Side chain changes in a nanobody against a Bacteroidota DUF306 protein

The target is a DUF306 domain-containing protein from Bacteroidota, and the sequence used may be just one domain of it.

Target sequence: MINRFLLIFALVTFFCCQKEDFQNNLAETILGNWNIEEGGNFFFEKDSFSASLGCNTFFGEIKITDETINFYLIASTKIGCNDQLRQLEEQFVLLLENSTLIFNIDENLAKLYNSERELIFTLYRK

Starting nanobody (VHH): QVQLVESGGGLVQAGGSLRLSCAASGNIPSYRVMGWYRQTPGSQRELVATIVYLANGRAGNTNYVDSVKGRFTISGDNAKNTVYLQMSSLKPEDTAVYYCNLFEVDFGGSEEYDYWGQGTQVTVSS

The site is mostly beta strand, with hydrophobic target residues such as F59, L73, I74 and A75, small polar ones such as S48, S50 and T57, and the charged E45 and K78 in loops. Numbering is sequential along each chain, not an antibody scheme. All structures and outcomes here come from computer prediction, so real binding could differ.

Each variant was compared with the template, meaning the best design up to that point. The first template was the starting nanobody, which the model could not place reliably on the target, so its residues had no contacts that could be assigned.

The first variant was F103L, which replaced an aromatic ring in CDR3 with a smaller aliphatic side chain. Predicted affinity decreased, and the binding position remained uncertain.

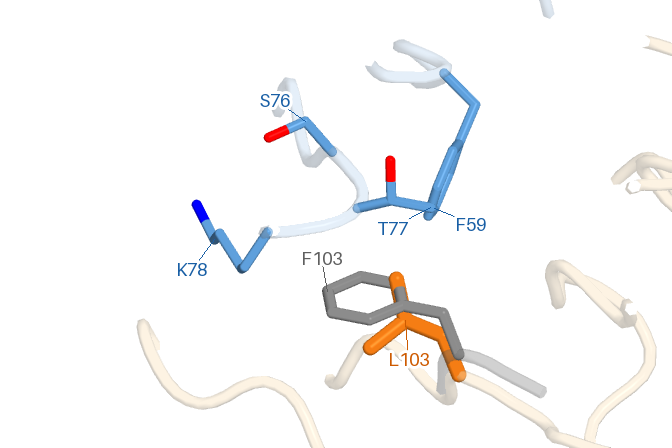
F103L beside target F59, S76, T77 and K78, with the old side chain gray, the new one orange and target residues blue. In every panel, a dashed line is a polar contact in that particular model; the discussion ignores those that don't recur across predictions.

V105I added one carbon to a branched CDR3 side chain. This variant was predicted to bind worse. It had no dependable placement either, leaving the cause unclear.

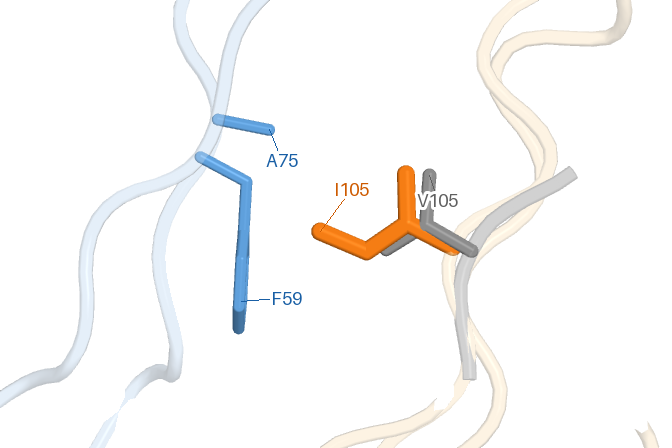
V105I near target F59 and A75, with the old binder laid onto the new pose.

In CDR2, T50Y exchanged a small hydroxyl side chain for a large aromatic one. Predicted affinity fell. Tyrosine needs much more room, but the complex was too uncertain to establish crowding.

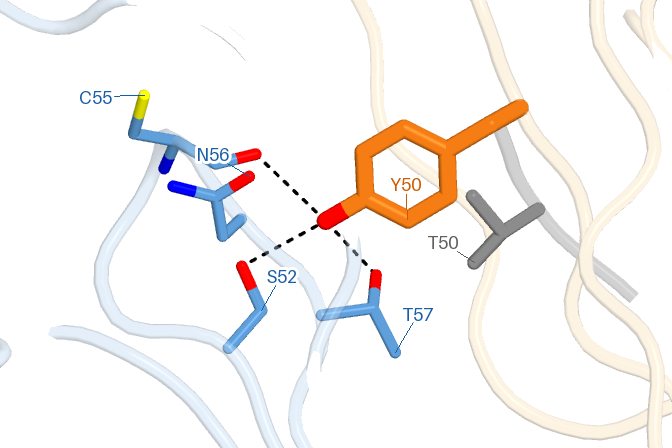
T50Y with target S52, C55, N56 and T57.

F103Y kept the CDR3 ring and added a hydroxyl. Predicted affinity was essentially unchanged, the nanobody still lacked a settled position, and the template was retained.

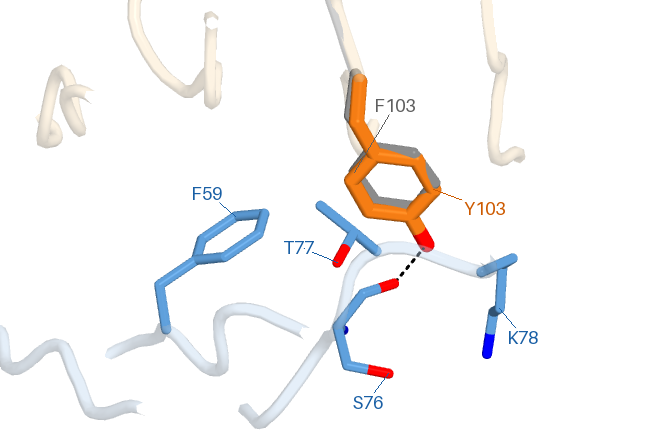
F103Y with target F59, S76, T77 and K78.

L54S + N101V made a CDR2 position small and polar and a CDR3 position hydrophobic. The pair was predicted to bind worse, with no reliable interface to suggest which substitution was responsible.

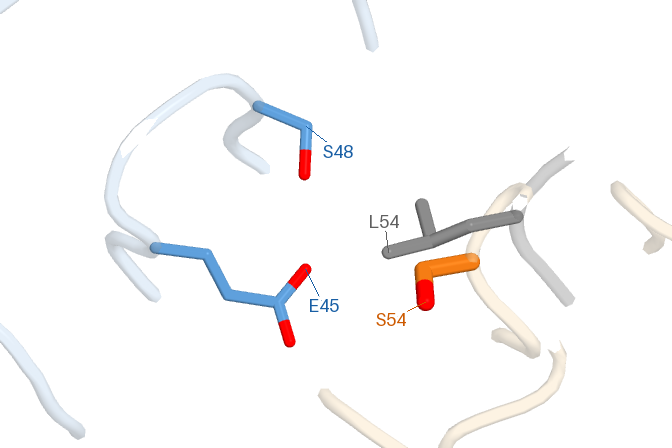
L54S near target E45 and S48.

Y31F + E104Q removed a hydroxyl from CDR1 and a negative charge from CDR3. Predicted affinity decreased, and the placement stayed unresolved.

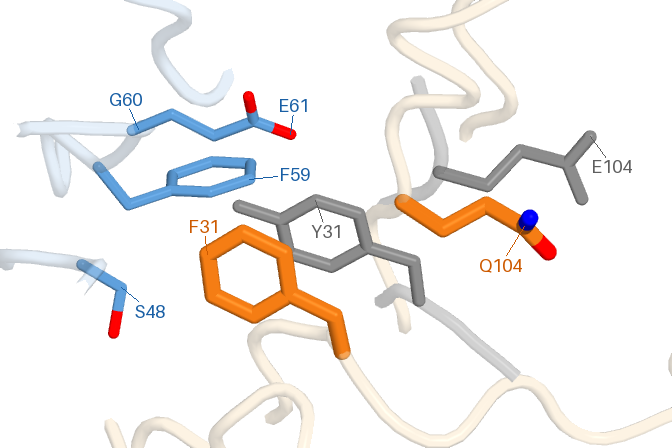
Y31F + E104Q with target S48, F59, G60 and E61.

V52N + L54N replaced two hydrophobic CDR2 residues with short amides. The result was lower predicted affinity. Neither asparagine could be assigned a partner on the target.

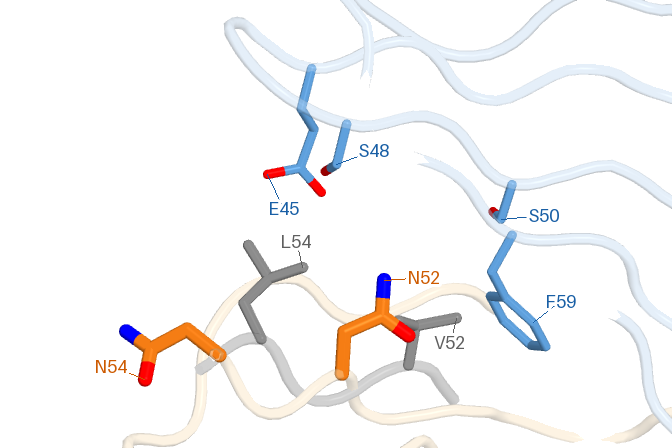
V52N + L54N with target E45, S48, S50 and F59.

V33L + F107I lengthened a CDR1 side chain and replaced a CDR3 ring with a branched aliphatic group. This too was predicted to bind worse, again without a trustworthy complex to explain it.

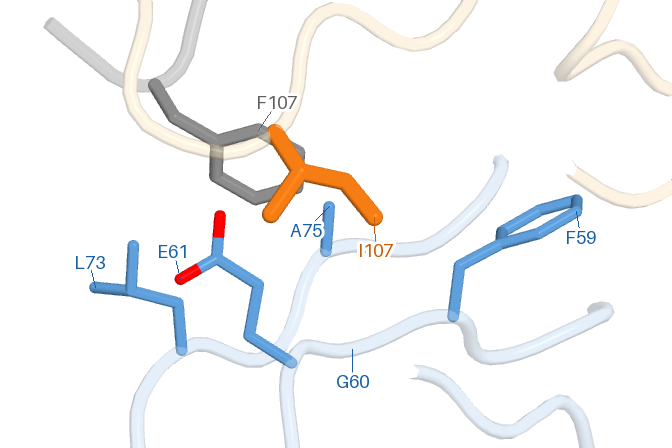
F107I with target F59, G60, E61, L73 and A75.

L54Q + F107W put a long amide in CDR2 and a larger ring system in CDR3. Predicted affinity increased greatly, and this variant became the template. The nanobody now had a defined position. Its Q54 lay against target E45 and hydrogen bonded to target S48, while its W107 covered target F59, G60, L73, I74 and A75. A broad indole plausibly suits that hydrophobic patch, where glycine and alanine leave room for a flat ring, and glutamine suits the polar residues nearby. This variant alone could not divide the credit between them.

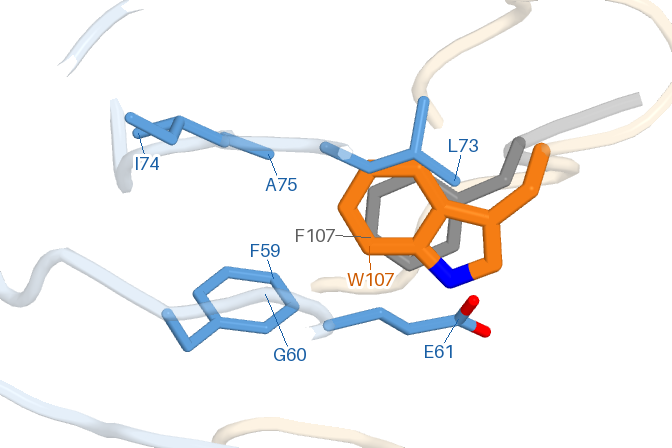
F107W with target F59, G60, E61, L73, I74 and A75.

G109R added a long, positive side chain in CDR3, where the glycine had no persistent contact with the target. The variant was predicted to bind better and was carried forward. The arginine made no lasting contact either, so the interface does not explain the gain. An effect on loop shape or overall charge is possible.

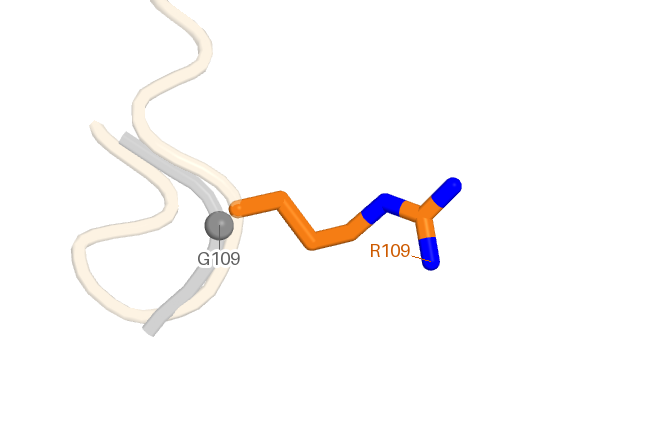
G109R, with no target residue close enough to be drawn.

W107F restored the original phenylalanine in place of the tryptophan that spanned target F59, G60, L73, I74 and A75. Predicted affinity decreased, so tryptophan stayed. The smaller ring still reached target L73, I74 and A75, but no longer F59 or G60. Nanobody V105 picked up target A75, while hydrogen bonds from nanobody Q54 to target S48 and from nanobody N61 to target N41 disappeared. This single substitution showed that tryptophan contributed in its own right, probably by bridging the whole patch and steadying contacts elsewhere.

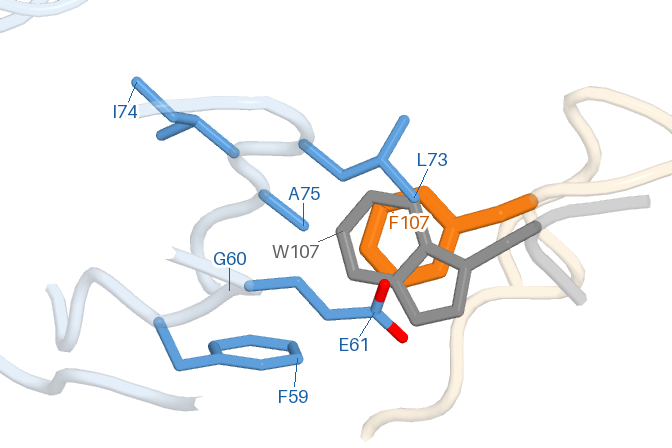
W107F with target F59, G60, E61, L73, I74 and A75.

Y31D put a short acid in CDR1, replacing a tyrosine that rested on target F59 and G60 and hydrogen bonded to the G60 backbone. Predicted affinity increased, making this the new template. The aspartate itself had no stable contact, but nanobody Q54 changed partners. It gave up its contact with target E45 and its hydrogen bond to S48, packed against S48 instead, and hydrogen bonded to the backbone of target F49 and G60. Removing the bulky tyrosine may have let the glutamine reach those backbone groups, which would make the benefit indirect.

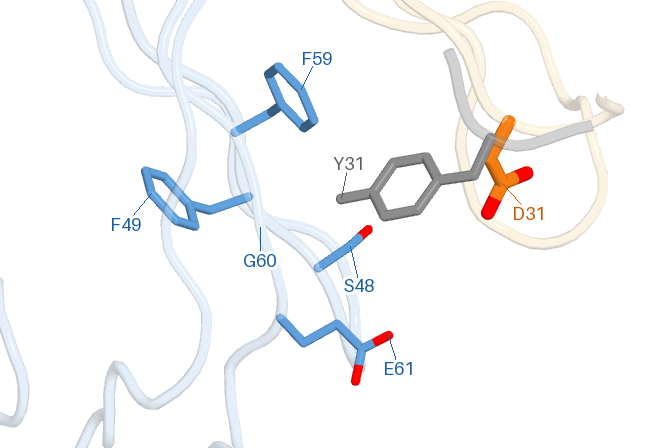
Y31D with target S48, F49, F59, G60 and E61.

T50V + W107G removed the CDR2 hydroxyl that hydrogen bonded to target T57, along with the CDR3 indole lying across the hydrophobic patch. The variant was predicted to bind far worse and could no longer be placed with confidence. Given the W107F result, losing the entire ring was a likely cause. Valine also cannot make threonine's side chain hydrogen bond, though that cost was not tested separately.

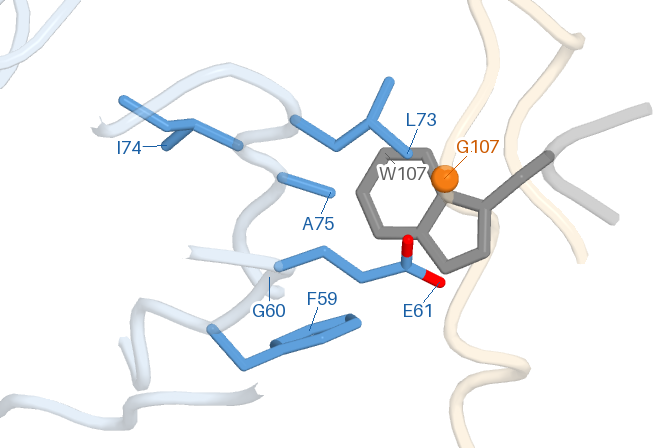
W107G near target F59, G60, E61, L73, I74 and A75, with the variant laid onto the earlier design's pose.

V33A + R58Y changed a CDR1 valine that nestled against target T57, F59 and T77, and a CDR2 arginine that formed a salt bridge with target E45. Predicted affinity dropped sharply. Alanine kept only the F59 contact, and tyrosine just grazed E45. Nanobody Q54 lost its bond to the target F49 backbone, and nanobody N61 traded its bond to target N41 for one to S50, while nanobody V52 gained contact with target F59. Reduced packing and the missing charge pair could both have mattered.

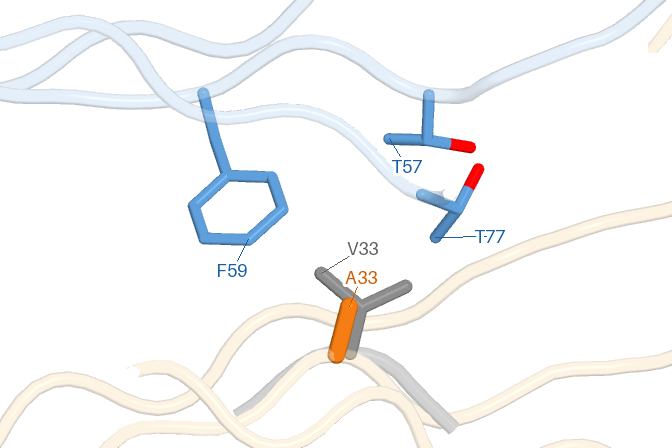
V33A with target T57, F59 and T77.

Q54I placed a branched hydrophobic residue where the CDR2 glutamine touched target S48 and hydrogen bonded to the backbone of target F49 and G60. It was predicted to bind much worse, and the defined pose was lost. Isoleucine has no side chain donor or acceptor, so it probably left those backbone groups unsatisfied. Serine and asparagine had not helped here earlier, which may mean length matters as well as polarity, although both came with other substitutions and without W107.

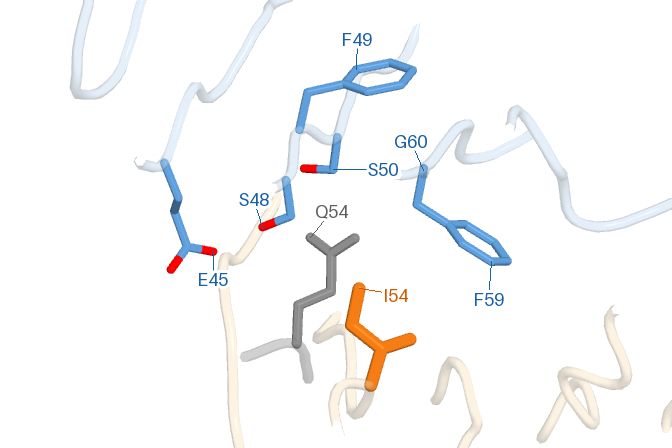
Q54I with target E45, S48, F49, S50, F59 and G60.

The best design overall was Y31D + L54Q + F107W + G109R. It was predicted to bind far better than the starting nanobody, with a confidently modelled interface.

Final sequence: QVQLVESGGGLVQAGGSLRLSCAASGNIPSDRVMGWYRQTPGSQRELVATIVYQANGRAGNTNYVDSVKGRFTISGDNAKNTVYLQMSSLKPEDTAVYYCNLFEVDWGRSEEYDYWGQGTQVTVSS

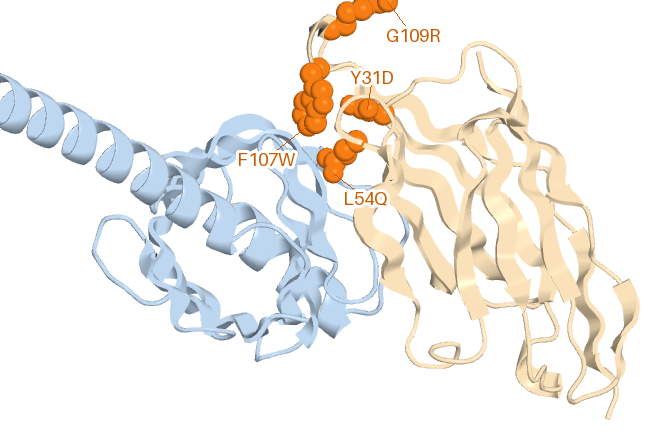
The final complex, with the target pale blue, the nanobody pale orange and side chains that differ from the start as orange spheres.

For this target, the predictions most clearly favor two nanobody features: a broad aromatic at 107, with tryptophan the best tried, over target F59, G60 and L73 to A75, and a long amide at 54 reaching the backbone of target F49 and G60. Around them, nanobody V33, F103 and V105 supplied hydrophobic packing on target F59. At the charged edges, nanobody R58 paired with target E45 and nanobody E112 with target K78, while nanobody T50 offered a small hydroxyl to target T57. The framework took part too, with Y37 on target I79, L47 on target C55, and N61 and N63 bonding to target N41. These supporting roles rest mainly on the modelled contacts.

The predictions also favor aspartate over tyrosine at nanobody position 31 and arginine over glycine at 109, although neither held a steady contact. They argue against shrinking the ring at 107, making 54 hydrophobic, or giving up the packing at 33 together with the salt bridge at 58.